Researcher: The target is a DUF1289 domain-containing protein from Comamonas.

Target sequence: MSCPLPPDALLDKARTVLGQGLLDAHAVEAPPSPCISVCRMDDDRSHCVGCLRTLDELRQWGKSDAATQRQIWGAVLQRCGMAQPTL

Starting nanobody, numbered sequentially like the target: QVQLQESGGGLVQAGGSLRLSCAASGSLSNILLTDWDRQAPGKQRELVATIDDEGGTIYADSVKGRFTISRDNAKNTVYLQMNSLKPEDTAVYYCNADEMQPDGSLEEYWGQGTQVTVSS

Predicted starting complex, target first:
């Protein structure tokens, strides 16, 4: 199954969140979600086409602590071809 | 509080048909996906069929051509029409719905399951 190409809005949000240090290993604050208000799954229902989270990641986000939320961001960054700061 | 309730299960001979229903007890808005899953004794739960908010469907290979998922938005109900049933289809069938929340997460709702038994 292929992952959708990242939208420009997601890439912009990712750069902002990284630039704010919210994904750093020492960050205390919970990061904002990767959501860009595009709530649609791809054709095989594996990833959101807006935020590139998997269905499981979407289901876990609201009940996860900040460390887990940063791990989900790491997976989104990898799908966007971006590096996350070392955890 | 929203709850899902499955119905329509039962005992049927091989080659027969059943229609399962999944009804929501409350109001669900912004439903992204509704699924039917099944779990046979001693097996892992598996996806059977999915319907999205635009009516697009996906089926497991083992049920393609025999099962049809559909939705009646006026009744807040999703159906699984199961034709040409085989003993291998024997399982507890669960419905699942994912509601998109304002914070970009999904809230998942499950039914309690309905037993389908297909005799040879």
């Amino acid at each position: 199954m292929s992952c959708p190409l990242p939208p420009d809005a997601l890439l912009d949000k990712a750069r902002t969140v990284l630039g704010q240090g919210l994904l750093d290993a020492h960050a205390v604050e919970a990061p904002p979600s990767p959501c860009i208000s595009v709530c649609r799954m791809d054709d095989d229902r594996s990833h959101c086409v807006g935020c590139l989270r998997t269905l499981d990641e979407l289901r876990q986000w609201g009940k996860s602590d900040a460390a887990t939320q940063r791990q989900i961001w790491g997976a989104v960054l990898q799908r966007c071809g971006m590096a996350q700061p070392t955890l | 509080q929203v709850q899902l309730q499955e119905s329509g299960g039962g005992l049927v001979q091989a080659g027969g048909s059943l229609r399962l229903s999944c009804a929501a007890s409350g109001s669900l808005s912004n439903i992204l996906l509704t699924d039917w899953d099944r779990q046979a004794p001693g097996k892992q739960r598996e996806l059977v069929a999915t319907i999205d908010d635009e009516g697009g469907t996906i089926y497991a290979d083992s049920v393609k051509g025999r099962f049809t998922i559909s939705r009646d938005n006026a009744k807040n109900t999703v159906y699984l029409q199961m034709n040409s049933l085989k003993p291998e289809d024997t399982a507890v069938y669960y419905c699942n719905a994912d509601e998109m929340q304002p914070d970009g997460s999904l809230e998942e709702y499950w039914g309690q399951g309905t037993q389908v038994t297909v005799s040879s």

Modeller: All the structures and effects that follow are computed predictions, not measurements.

Researcher: The first mutant combines L32->N in CDR1, I58->R in CDR2 and E108->Y in CDR3. How does it fare?

Modeller: Predicted affinity decreases. In the parent, the binder's L32 rests against target M41, I58 against target D44 and R45, and E108 forms a salt bridge with target R59. The mutant has no reliable docked structure, and no single replacement can be blamed. The starting design remains the parent.

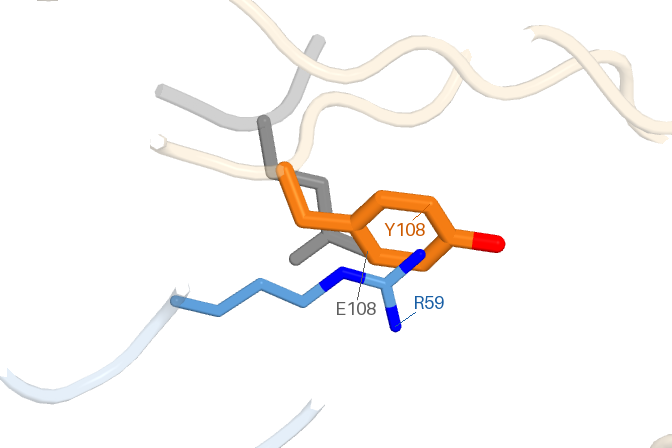
E108->Y near target R59, with the mutant overlaid on the parent's pose, the old side chain gray, the new one orange and the target blue. The close-ups each come from a single predicted structure, whose polar contacts are dashed; the text counts only contacts that most of the models share.

Researcher: What about E108->Q alone?

Modeller: This is expected to be a stronger binder, and it becomes the parent. Glutamine gives up the salt bridge but still lies against target R59. The binder's D35 and D98 already pair with that arginine in the starting design, so a third negative charge may be surplus.

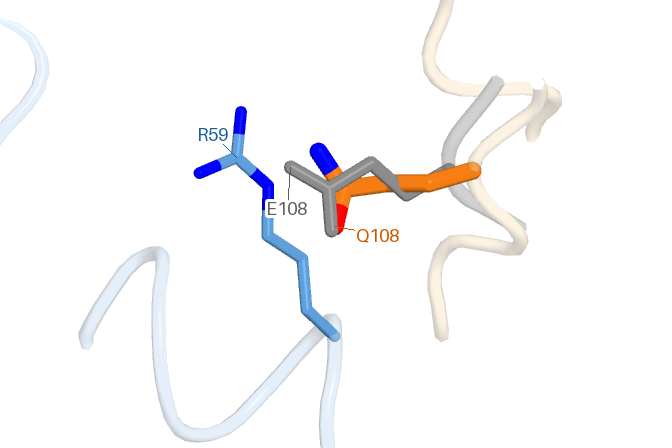
E108->Q beside target R59.

Researcher: And L32->N by itself?

Modeller: Predicted affinity decreases sharply. Leucine sits against target M41, whereas with asparagine the complex cannot be placed with confidence. A polar amide probably suits this greasy spot poorly, so leucine stays.

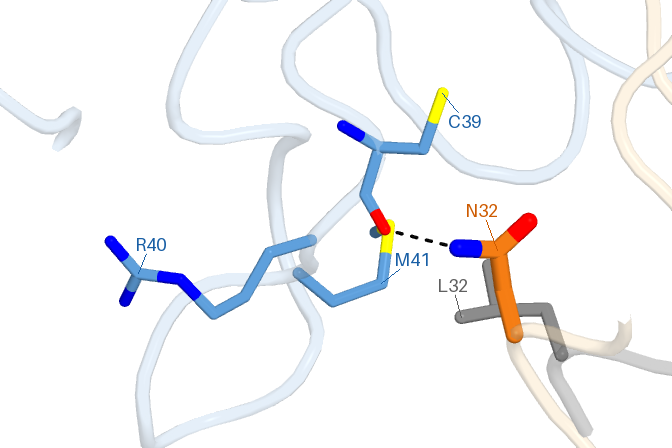
L32->N with target C39, R40 and M41.

Researcher: What does Q108->Y do?

Modeller: It is expected to make a much weaker binder. Glutamine packs against target R59, but the tyrosine mutant has no dependable binding arrangement. Aromatic rings can stack on arginine, yet this one may be too bulky or rigid for the site. Q108 is retained.

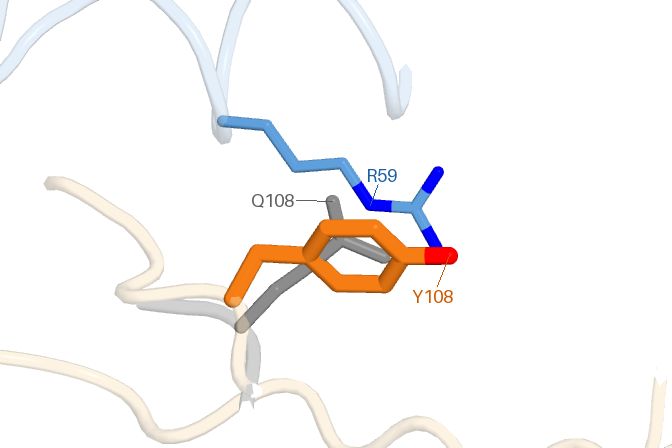
Q108->Y next to target R59.

Researcher: How about T50->S, in CDR2?

Modeller: Predicted affinity increases, and S50 is carried forward. Threonine has no consistent contact with the target, while serine just grazes target R45. So faint a contact explains little, though removing the methyl group may let the hydroxyl approach the arginine more easily.

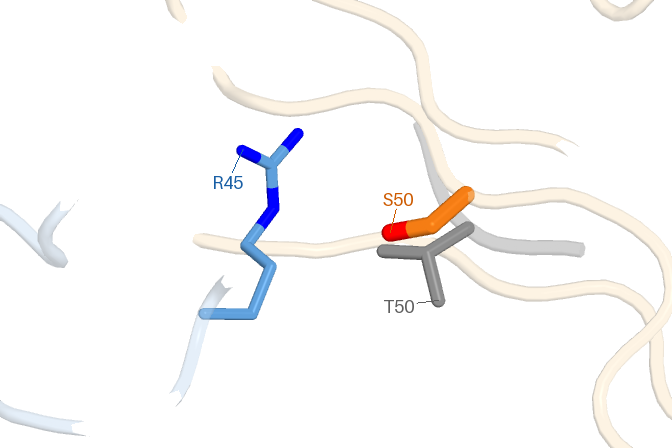
T50->S near target R45.

Researcher: Staying in CDR2, what happens with E54->D?

Modeller: Predicted affinity is essentially unchanged. In this parent the glutamate only brushes target R40, and the shorter aspartate forms a salt bridge with it. A new charge pair need not bring a net gain, perhaps because both partners must shed water. The parent keeps E54.

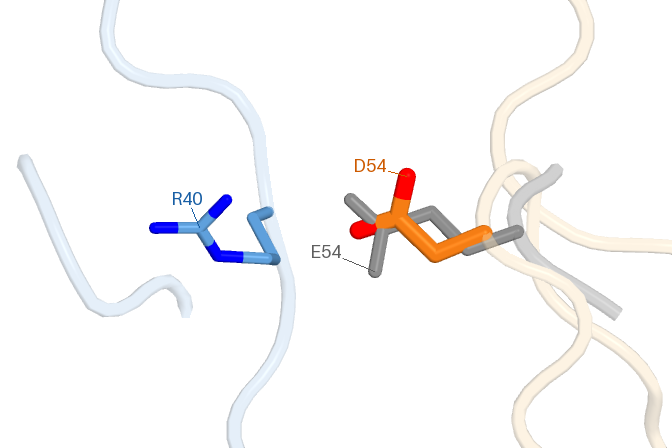
E54->D beside target R40.

Researcher: What is the effect of L106->Y in CDR3?

Modeller: A far weaker binder is expected. The binder's L106 packs against L58 and R59 in a target helix, and its backbone hydrogen-bonds to the backbone of target L58. Tyrosine leaves the docking uncertain. Its larger, flat ring plausibly cannot fit while that backbone bond holds, and leucine stays.

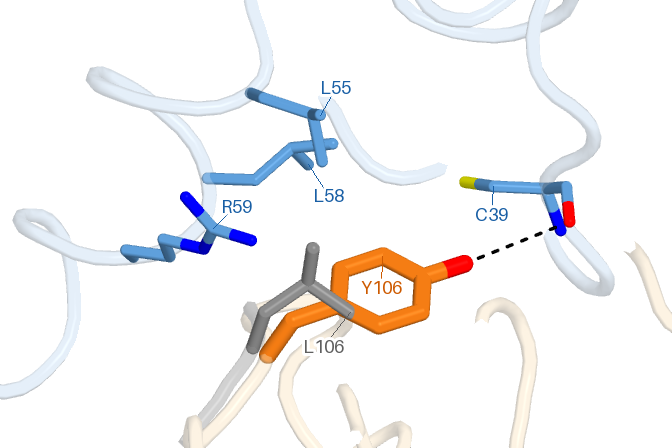
L106->Y among target C39, L55, L58 and R59.

Researcher: And L33->Q in CDR1?

Modeller: Predicted affinity decreases, so this replacement is dropped. The binder's leucine lies against both R45 and L55 of the target, whereas glutamine keeps only L55. A nonpolar side chain seems better able to span a leucine and the hydrocarbon stem of an arginine.

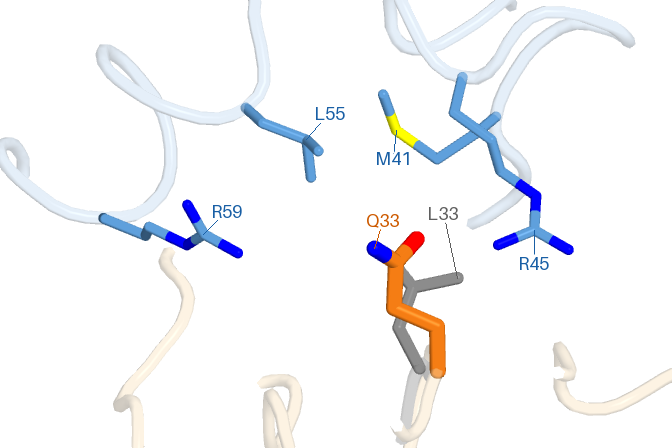
L33->Q with target M41, R45, L55 and R59.

Researcher: What comes of G104->Y in CDR3?

Modeller: The mutant is expected to bind about as well as the parent. Glycine makes only glancing contact with target C35, R53 and L58. Tyrosine packs against C35, and a backbone hydrogen bond forms with R53. Elsewhere, the binder's L33 gains contact with target M41, while its D103 loses a backbone hydrogen bond to target S33. These changes may offset one another, and glycine stays.

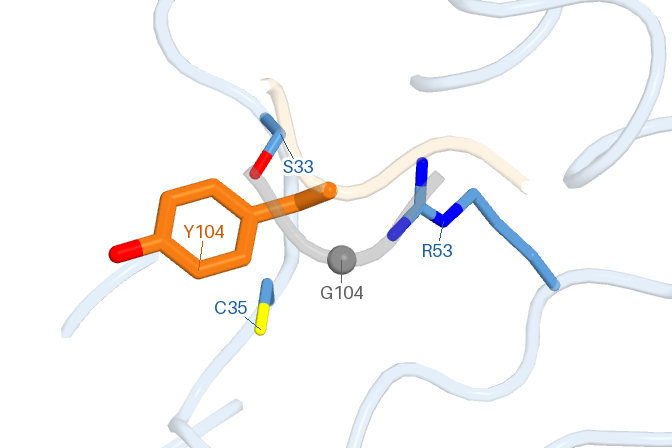
G104->Y near target S33, C35 and R53.

Researcher: Does T34->V in CDR1 make a difference?

Modeller: Predicted affinity holds level. Neither residue makes lasting contact with the target, so exchanging a hydroxyl for a similarly sized methyl has little to act on at the interface. T34 remains.

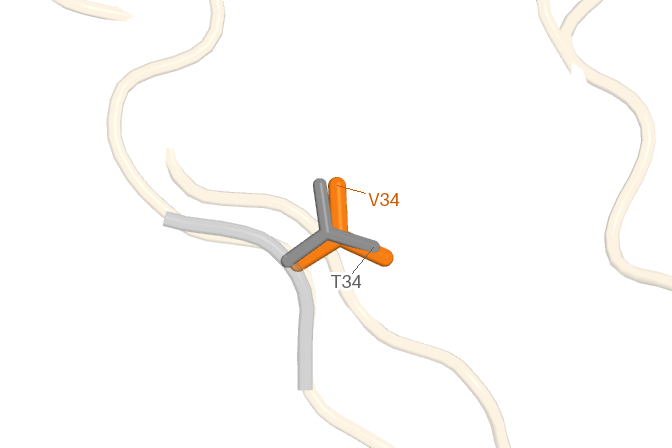
T34->V, with no target residue close enough to be drawn.

Researcher: What about S105->G in CDR3?

Modeller: Predicted affinity increases, making this the new parent. Serine packs against target W61, while glycine only skims target R53, L58 and W61. The neighbours change too: the binder's D103 trades its backbone hydrogen bond with target S33 for one with W61, and its G104 gains one with R53. Glycine's flexibility probably lets the loop settle where those bonds can form.

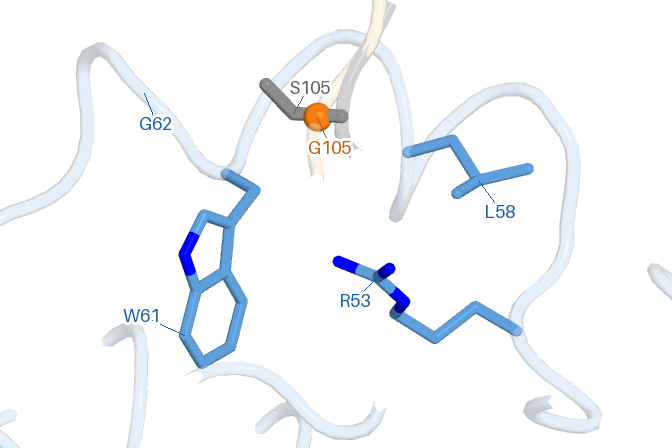
S105->G with target R53, L58, W61 and G62.

Researcher: How does D98->L, in the same loop, fare?

Modeller: It is expected to be a much weaker binder and is set aside. Aspartate forms a salt bridge with target R59, which leucine cannot do, and the mutant lacks a trustworthy bound structure. Unlike the charge at binder position 108, this one appears to be an important partner for R59.

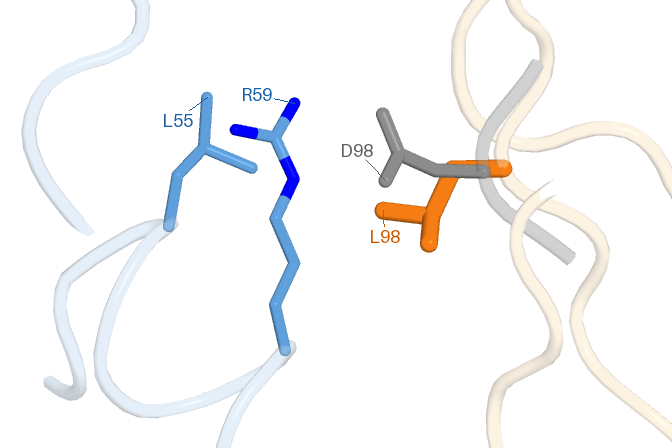
D98->L near target L55 and R59, with the mutant overlaid on the parent's pose.

Researcher: And I58->K in CDR2?

Modeller: There is no real change in predicted affinity. Isoleucine rests against target R45. Lysine instead lies against target D44 and hydrogen-bonds to its backbone, without forming a salt bridge. One contact seems to substitute for the other, and the parent keeps isoleucine.

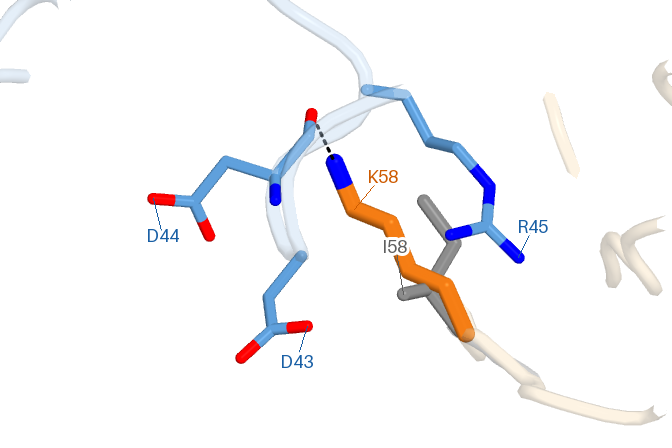
I58->K beside target D43, D44 and R45.

Researcher: What does G104->F do?

Modeller: Predicted affinity decreases greatly, so glycine stays. The ring packs against target C35, C39, C48 and L58, but position 104 loses its backbone hydrogen bond to target R53, and the binder's D103 loses its bond to target W61. The added packing may pull the loop out of place. Bulk alone is an unlikely explanation, since tyrosine was tolerated with the R53 bond present, although that parent still had S105.

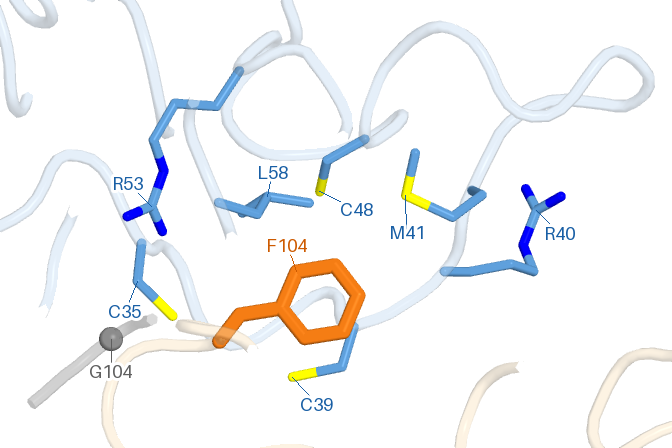
G104->F among target C35, C39, R40, M41, C48, R53 and L58.

Researcher: What happens with E54->D, G56->S and I58->L together in CDR2?

Modeller: The result is expected to be a stronger binder, and all three pass into the parent. D54 keeps the salt bridge that glutamate makes with target R40 in this parent, and adds packing against it. S56 preserves glycine's backbone hydrogen bond to target R45. The binder's L58 touches target D44 as well as R45. Nearby, the binder's D52 stops packing against R45 and gains a salt bridge with R40. The loop may fit this charged patch better as a whole, but no single replacement can take the credit, and E54->D alone was neutral in an earlier parent.

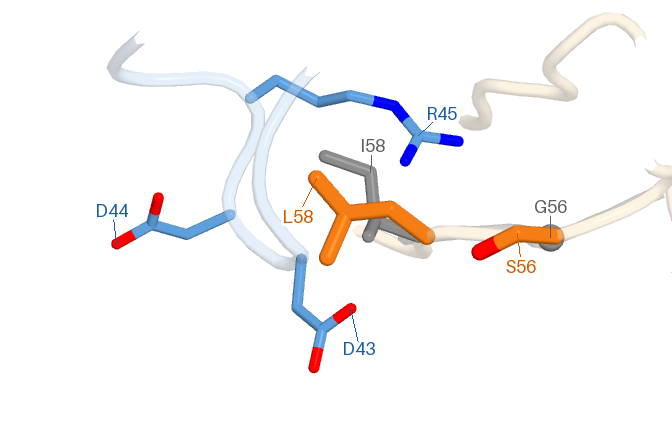
I58->L and G56->S with target D43, D44 and R45.

Researcher: What about the reversion S50->T?

Modeller: Predicted affinity decreases. Serine now hydrogen-bonds to target R45, which threonine hardly reaches. The binder also loses the packing of its L33 against target R45, the salt bridge from D52 to target R40, and the packing of its L58 against target D44. As in the earlier comparison, the extra methyl seems to hinder the fit around R45. S50 stays.

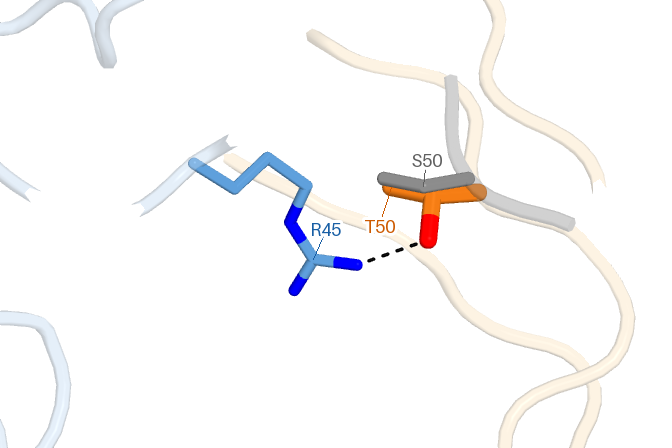
S50->T near target R45.

Researcher: And L32->P in CDR1?

Modeller: Binding is predicted to be much the same, and leucine is kept. Leucine packs against target C39 and M41, while proline just grazes C39. Also lost are the contacts of binder L33 with target M41 and binder L106 with target R59, and the salt bridge from binder D52 to target R40. The contacts do not explain why this costs so little. Proline is nonpolar, though, so asparagine's trouble may have been polarity more than lost packing.

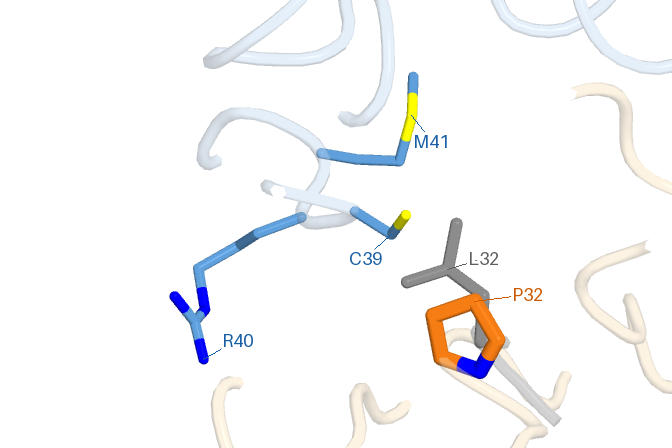
L32->P with target C39, R40 and M41.

Researcher: What is the outcome of D52->V in CDR2?

Modeller: A far weaker binder is expected, and D52 stays. Aspartate forms a salt bridge with target R40, whereas valine only brushes target M41, D42 and R45. The binder's D54 also loses its salt bridge to R40, S56 its backbone hydrogen bond to R45, and L33 its packing against M41. A new salt bridge from binder D35 to target R45 does not compensate. D52 seems to help position the whole loop, beyond supplying a charge.

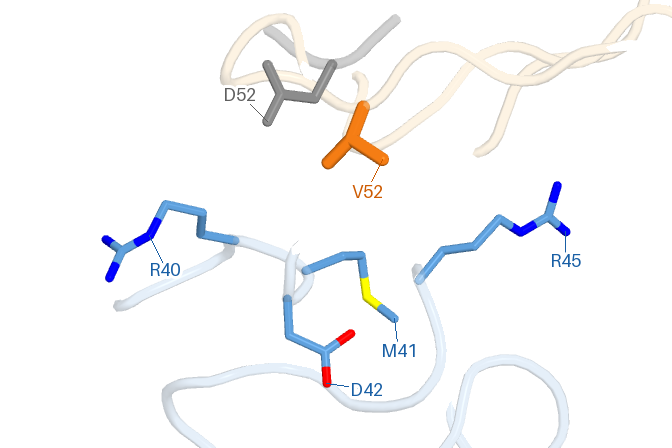
D52->V among target R40, M41, D42 and R45.

Researcher: Which design comes out best overall?

Modeller: The one carrying T50->S, E54->D, G56->S, I58->L, S105->G and E108->Q. It is expected to be a much stronger binder than the starting design, and its interface is modelled with confidence.

Final sequence: QVQLQESGGGLVQAGGSLRLSCAASGSLSNILLTDWDRQAPGKQRELVASIDDDGSTLYADSVKGRFTISRDNAKNTVYLQMNSLKPEDTAVYYCNADEMQPDGGLEQYWGQGTQVTVSS

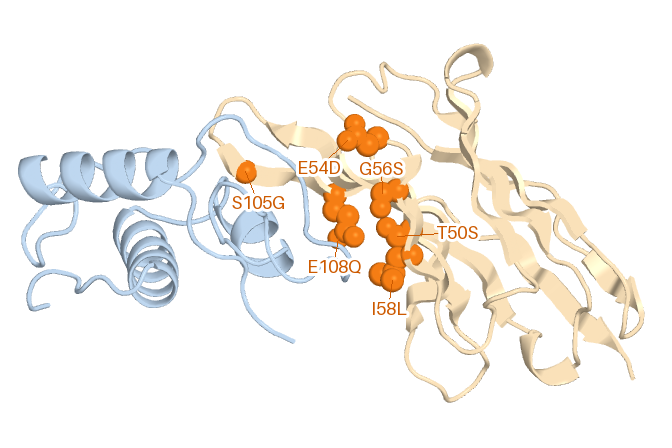
The whole final complex, with the target pale blue, the binder pale orange and the side chains that differ from the start as orange spheres.

Researcher: So what does this target want from a binder?

Modeller: The predictions favor carefully placed partners for its arginines, with nonpolar packing alongside. Target R40 takes aspartates at binder positions 52 and 54. Target R45 takes a small hydroxyl at 50, a backbone hydrogen bond at 56 and packing from leucines at 33 and 58, though position 58 has some latitude. Target R59 takes aspartate at 98, with neutral glutamine preferred to another acid at 108.

They also favor a nonpolar residue at binder position 32, by target C39 and M41, and leucine at 106 against the target's helix. Glycine at 105 appears to help positions 103 and 104 make backbone hydrogen bonds to target W61 and R53.

The replacements to avoid, by these predictions, are polar amides at binder positions 32 and 33, nonpolar residues in place of D52 or D98, threonine at 50, tyrosine at 106 or 108, and a ring at 104 that gains packing at the cost of the loop's backbone hydrogen bonds.